A minibinder for the helix-and-loop surface of interleukin-2

The binder covered a face of interleukin-2, from the night monkey Aotus nigriceps, where helices and their connecting loops formed a hydrophobic patch bordered by polar and charged side chains. It was a 79-residue minibinder that met this surface with its second and third helices and the loop between them.

Target sequence: APTSSSTKKTQLQLEHLLLDLQMLLNGINNYKNPKLTRMLTFKFYMPKKATELKHLQCLEEELKPLEEVLNLAQSKNFHLRDTRDIISNINVLVLELKGSETTFTCEYDDDTATIIEFLNGWITFCQSIISTLT

Starting binder sequence: MYEEILAEARKRLSPEQLEIFKEKYADVLAAFEFESWDDIETSEKRRNFAAIVGRMAKQISGDAEFGERLKNLLAAHAD

This is the structural model for those sequences.
């Protein structure tokens, strides 16, 4: 496996992305039961294929819906702190990681995902790519 | 505001799709502890709700233009 300076930067960025996704997932899992159940009604698109960094385009396209759902959920009883900052960090990381090549067109699965499945799917993606870099 | 949204949804959705839409609309309000559009306290939250409703309409119908129309209808009343 390559150990170049560029590869180490990519690995660090993926580790930060992984942490940010995990922070969102942990915050959502701390919801009280009725609120969590209702959060599962929101559906997100997942790519048919997510095996390389360019596929992060598909995550990028879903960040606005993700932010909208989490912002609407904000209340005095909602304990997911810094949601806007976390999503902003995810957006920066995704833009840097996916690269600047010609626009990749996402093909989305017909089956939609809950917010939990969506976050777990992208966590698994990050873990898989990191494994290939180490 | 609900009746206006339903009138527009009825133009595009089948009866079965419309019932799913009604259920999901109510679920979104309940998820955020609102009883109605009027209870949504800020313009930002109303725009977020509008975007969510438009997205649901697209997911139910497969019609992105319809989803955009419902989002814009709600967003026009956000202020």
């Amino acid at each position: 496996a390559p150990t170049s300076s560029s590869t180490k930067k990519t690995q660090l960025q993926l580790e930060h992305l992984l942490l940010d996704l995990q922070m969102l997932l942990n915050g959502i899992n701390n919801y009280k039961n009725p609120k969590l159940t209702r959060m599962l009604t929101f559906k997100f698109y997942m790519p048919k294929k997510a095996t390389e960094l360019k596929h992060l385009q598909c995550l990028e396209e879903e960040l606005k819906p993700l932010e909208e759902v989490l912002n609407l959920a904000q209340s005095k009883n909602f304990h997911l702190r810094d949601t806007r900052d976390i999503i902003s960090n995810i957006n920066v990381l995704v833009l840097e990681l996916k690269g600047s090549e010609t626009t990749f067109t996402c093909e989305y699965d017909d089956d939609t995902a809950t917010i939990i499945e969506f976050l777990n799917g992208w966590i698994t993606f990050c873990q898989s790519i990191i494994s290939t870099l180490t | 505001m609900y009746e206006e949204i339903l009138a527009e949804a009825r133009k595009r959705l089948s009866p079965e799709q419309l019932e799913i839409f009604k259920e999901k609309y109510a679920d979104v309000l309940a998820a955020f502890e609102f009883e109605s559009w009027d209870d949504i306290e800020t313009s930002e939250k109303r725009r977020n709700f509008a975007a969510i409703v438009g997205r649901m309409a697209k997911q139910i119908s497969g019609d992105a233009e319809f989803g955009e129309r419902l989002k814009n209808l709600l967003a026009a009343h956000a202020d």

At the center, binder Phe32 and Ile52 rested on target Phe42 and Leu72. Around them, binder Glu33, Glu44 and Arg55 formed salt bridges with target Lys35, Arg84 and Glu62, respectively. All structures and effects on binding described here were computed predictions, not measurements. Each design was made from, and compared with, the best one so far, called the working design.

Design 1. Binder Ala30, in the second helix, lay against target Arg38 and was changed to Trp. In the modeled complex, the variant bound about as favorably as the working design, so the edit was not kept. The tryptophan also lay against Arg38, while a few contacts formed elsewhere and one was lost. The large ring apparently offered little that a methyl group had not.

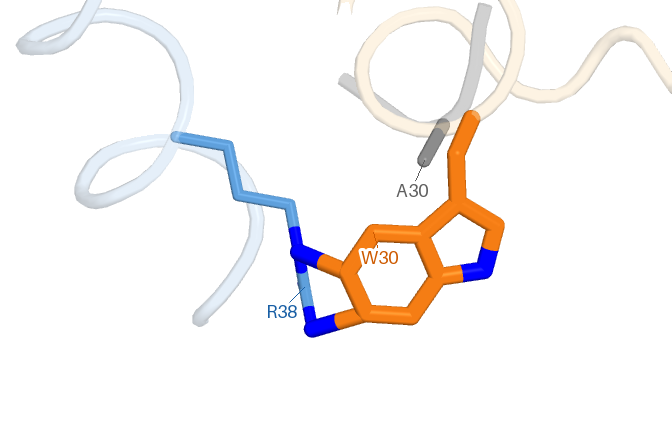
Binder Ala30 to Trp beside target Arg38, with the old side chain in gray, the new one in orange and the target residue in blue. Each close-up shows one of several predicted models, with close polar atoms joined by dashes; the text counts only contacts that most of the models share.

Design 2. The edit was Lys24 to Tyr, in the binder's second helix, where the lysine only grazed target Thr41. The predicted outcome was a wash, and lysine stayed. The tyrosine brushed target Thr41 and Lys43, probably too lightly for its ring to bury much surface.

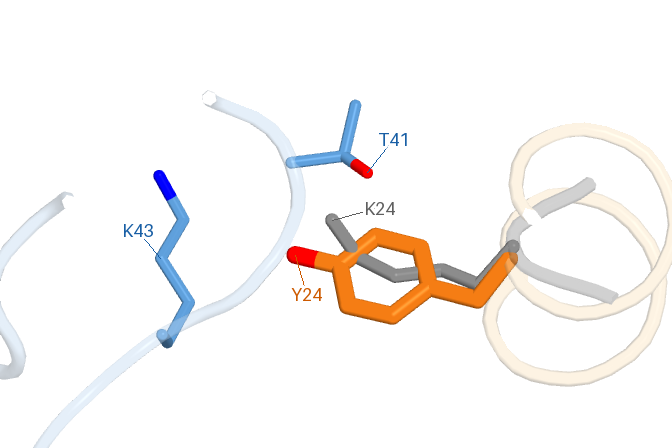
Binder Lys24 to Tyr, with target Thr41 and Lys43.

Design 3. Glu33, the binder loop residue paired with target Lys35, was changed to Arg. When this edit was modeled, the stability of the complex was essentially unaffected, and the edit was set aside. The salt bridge disappeared, and the arginine sat near the like charge of target Arg38. The absence of a clear penalty suggested that the glutamate's bridge had been worth little.

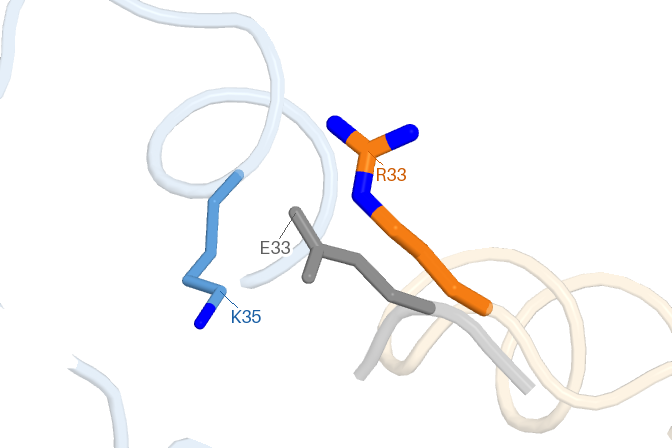
Binder Glu33 to Arg, with target Lys35.

Design 4. The same partner of target Lys35 was edited again, this time Glu33 to Asp. With aspartate in place, the binder was predicted to outperform the working design, and the edit was carried forward. The salt bridge remained, so the contacts alone did not explain the gain. Aspartate is one methylene shorter and may have given up less freedom of motion in making the same pairing.

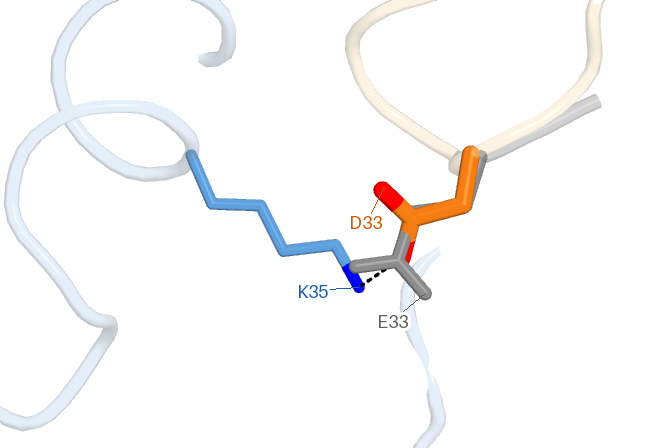
Binder Glu33 to Asp, with target Lys35.

Design 5. Two edits were made in the binder's third helix, Glu44 to Asp and Asn48 to Ser. The glutamate had paired with target Arg84, while the asparagine had only skimmed target Glu68, Asn71 and Leu72. Together the edits strengthened predicted binding, and both entered the working design. Asp44 kept the salt bridge and added a hydrogen bond to target Asn71, while Ser48 hydrogen-bonded to both Glu68 and Asn71. Binder Ile52 also came to rest on Glu68. The shorter side chains seemed to fit this polar border better, although this design could not divide the credit between them.

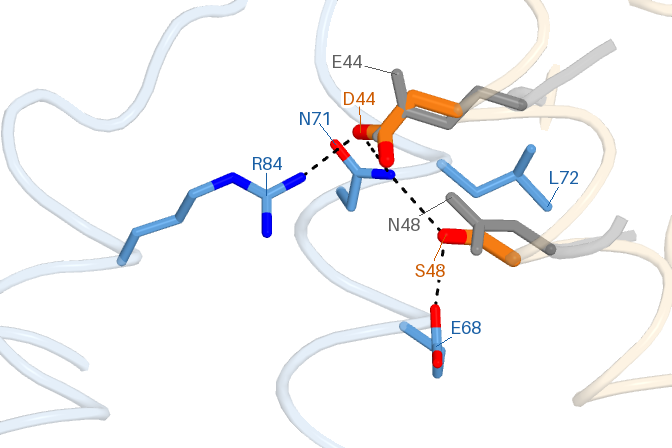
Binder Glu44 to Asp and Asn48 to Ser, with target Glu68, Asn71, Leu72 and Arg84.

Design 6. Binder Arg55, in the third helix, was changed to Lys. The arginine had paired with target Glu62, hydrogen-bonded to the backbone of target Lys43 and lain against target Tyr45 and Pro65. In the computed complex, the variant bound far less favorably than the working design and was discarded. The lysine still reached Glu62 and Pro65, but it left Tyr45 and bonded to the backbone of target Glu61 in place of Lys43. The binder shifted on the target, losing its salt bridges to Lys35 and Arg84. Positive charge alone was apparently insufficient, and arginine's broad guanidinium group probably helped set the binder's position.

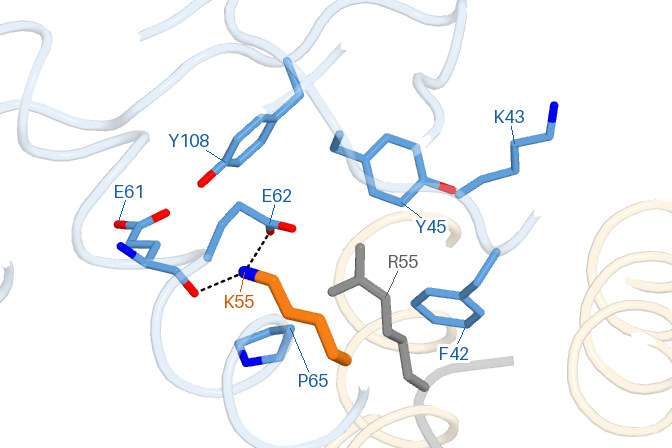
Binder Arg55 to Lys, among target residues including Lys43, Tyr45, Glu61, Glu62 and Pro65.

Design 7. The edit was Lys45 to Thr, in the binder's third helix. The lysine had leaned on target Leu72 and Gln74 and hydrogen-bonded to the latter's backbone. The computed outcome was neither a gain nor a loss, and the working design stood. Threonine made only glancing contact with target Asn71 and Leu72, while other binder residues picked up target Met39 and Lys76. Either those contacts compensated or the lysine had contributed little.

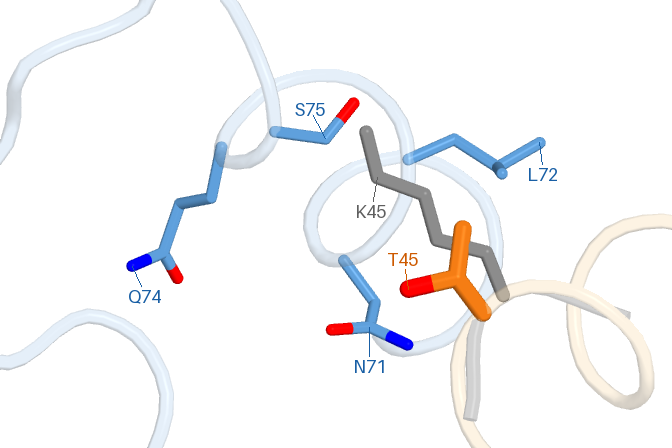
Binder Lys45 to Thr, with target Asn71, Leu72, Gln74 and Ser75.

Design 8. The binder received two edits, Asp33 to Gly and Arg55 to His. The aspartate had paired with target Lys35, and the arginine had engaged target Lys43, Tyr45, Glu62 and Pro65. When the pair was modeled, the complex was destabilized, and neither edit was kept. Glycine could form no salt bridge and scarcely reached target Arg38. Histidine hydrogen-bonded to Glu62 and touched Pro65, but missed Lys43 and Tyr45. Either edit, or both, could have caused the loss.

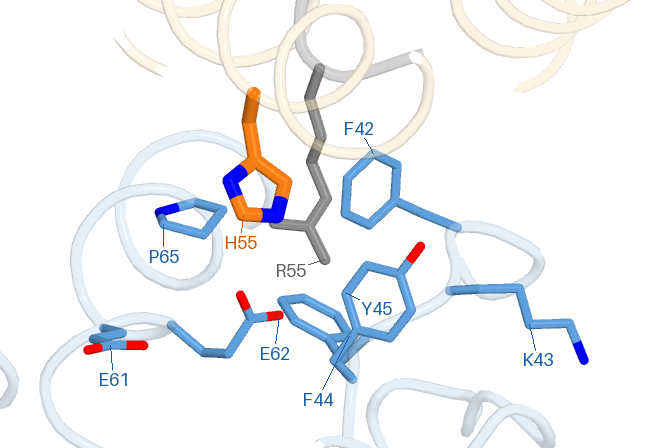
Binder Arg55 to His, among target residues including Lys43, Tyr45, Glu62 and Pro65.

Design 9. Binder Asp44, which hydrogen-bonded to target Asn71 and paired with target Arg84, was changed back to Glu. With glutamate in place, the binder was predicted to underperform the working design, so aspartate stayed. The salt bridge survived, but the hydrogen bond to Asn71 gave way to simple contact. Because binder Ser48 was unchanged, this comparison showed that Asp44 mattered in its own right, probably because its length suited both partners at once.

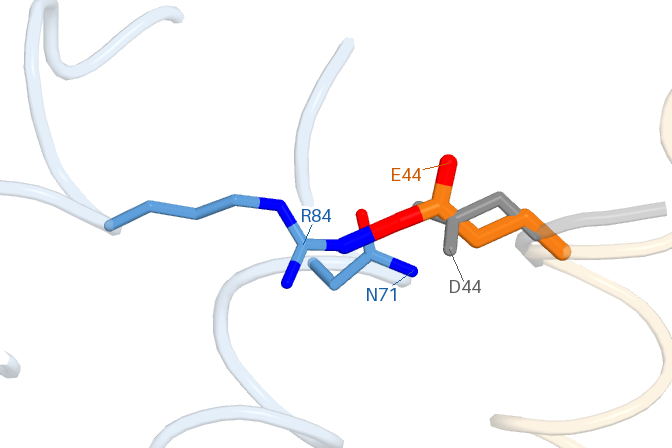
Binder Asp44 to Glu, with target Asn71 and Arg84.

Design 10. Binder Asp33, paired with target Lys35, was changed back to Glu. The edit slightly weakened predicted binding and was dropped. Glutamate kept the salt bridge and also lay along Lys35, and further contacts appeared elsewhere. These additions brought no net benefit, and the result agreed with design 4 in suggesting a modest preference for the shorter acid.

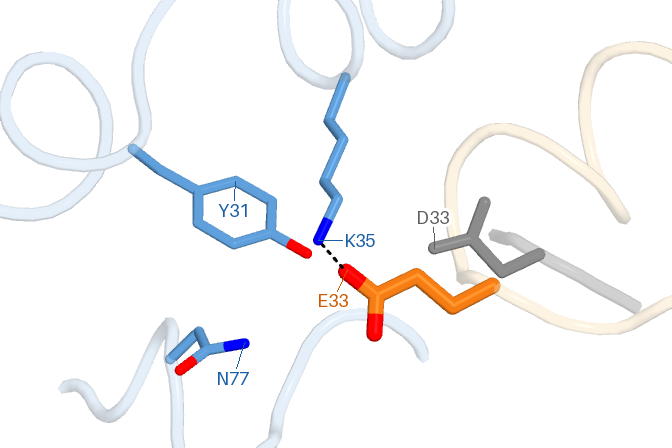
Binder Asp33 to Glu, with target Tyr31, Lys35 and Asn77.

Design 11. The binder edits were Ala31 to Gln in the second helix and Ile52 to Val in the third. The alanine had touched target Arg38, and the isoleucine had spanned target Phe42, Glu68, Val69 and Leu72. In the modeled complex, the variant bound about as well as the working design and was not adopted. Glutamine lay against target Met39 and hydrogen-bonded to target Thr41, whereas valine retained only Phe42. A gain at one site may have offset a loss at the other, but neither edit was tested alone.

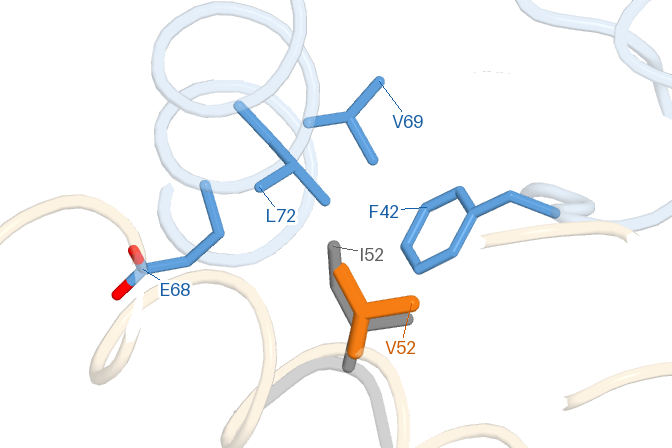
Binder Ile52 to Val, with target Phe42, Glu68, Val69 and Leu72.

Design 12. Binder Val28, in the second helix, was changed to Gly. It had rested on target Phe42 at the start, but by now only grazed target Leu72. The predicted outcome was a gain, and the variant became the working design. Glycine itself made only faint contact with target Thr41 and Phe42, but binder Met56 now settled against Phe42 and binder Ser48 against Leu72. Although glycine usually destabilizes a helix, removing the branched side chain may have let the surrounding residues seat more closely.

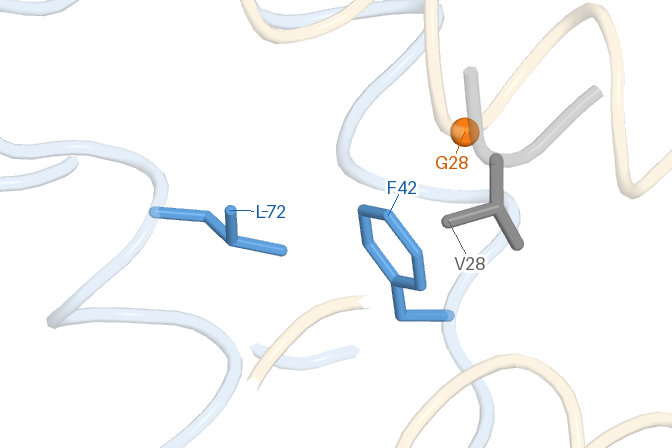
Binder Val28 to Gly, with target Phe42 and Leu72.

Design 13. Binder Lys24, which by this stage hydrogen-bonded to both the backbone and the side chain of target Thr41, was changed to Ala. The modeled complex was destabilized, and lysine was retained. Alanine made no lasting contact with the target, and binder Met56 lost its hold on target Phe42. The missing hydrogen bonds were the likely cause. Tyrosine had been tolerated here in design 2, perhaps because the lysine had not yet formed those bonds.

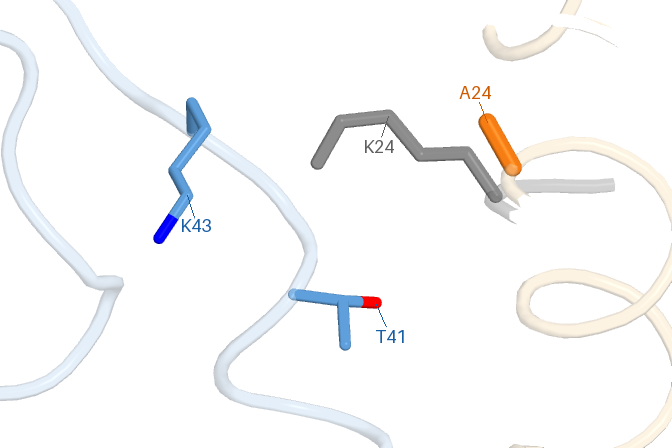
Binder Lys24 to Ala, with target Thr41 and Lys43.

Design 14. The edit was Asp27 to Asn, in the binder's second helix, where the aspartate lay against target Thr41. With asparagine in place, the binder was predicted to outperform the working design, and the edit was kept. Asparagine touched the same threonine, so the contacts did not account for the gain. A neutral amide may have been easier to shield from water than a charged carboxylate.

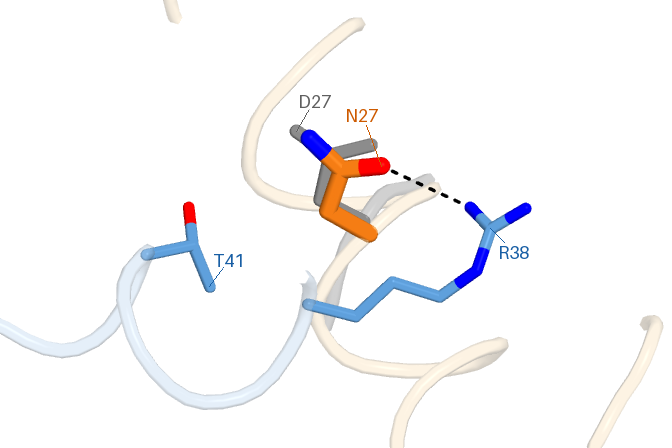
Binder Asp27 to Asn, with target Arg38 and Thr41.

Design 14 was the best overall, combining Asp27 to Asn, Val28 to Gly, Glu33 to Asp, Glu44 to Asp and Asn48 to Ser. It was predicted to bind far better than the starting binder, and its interface was modeled with confidence.

Final binder sequence: MYEEILAEARKRLSPEQLEIFKEKYANGLAAFDFESWDDIETSDKRRSFAAIVGRMAKQISGDAEFGERLKNLLAAHAD

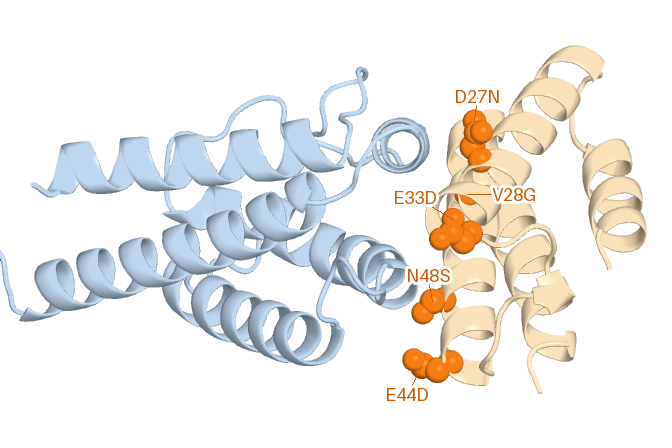
The whole final complex, with the target in pale blue, the binder in pale orange and the side chains that differ from the start as orange spheres.

The predictions favored a binder that covered target Phe42 and Leu72 with hydrophobic side chains, supplied here by Phe32, Phe49, Ile52 and Met56, although none of these was edited alone. The clearest preference was for arginine at binder position 55, where it met target Glu62, Tyr45, Pro65 and the Lys43 backbone together. At the border, short side chains were favored: aspartate at binder position 33 for target Lys35, aspartate at 44 for target Asn71 and Arg84, and, in its company, serine at 48 for target Glu68 and Asn71. Near target Thr41, the preferred binder had a hydrogen-bonding lysine at 24, a neutral amide at 27 and glycine at 28. The predictions argued against lysine at 55 above all, and also against alanine at 24, the longer glutamate at 44 or, more mildly, at 33, and the combination of glycine at 33 with histidine at 55.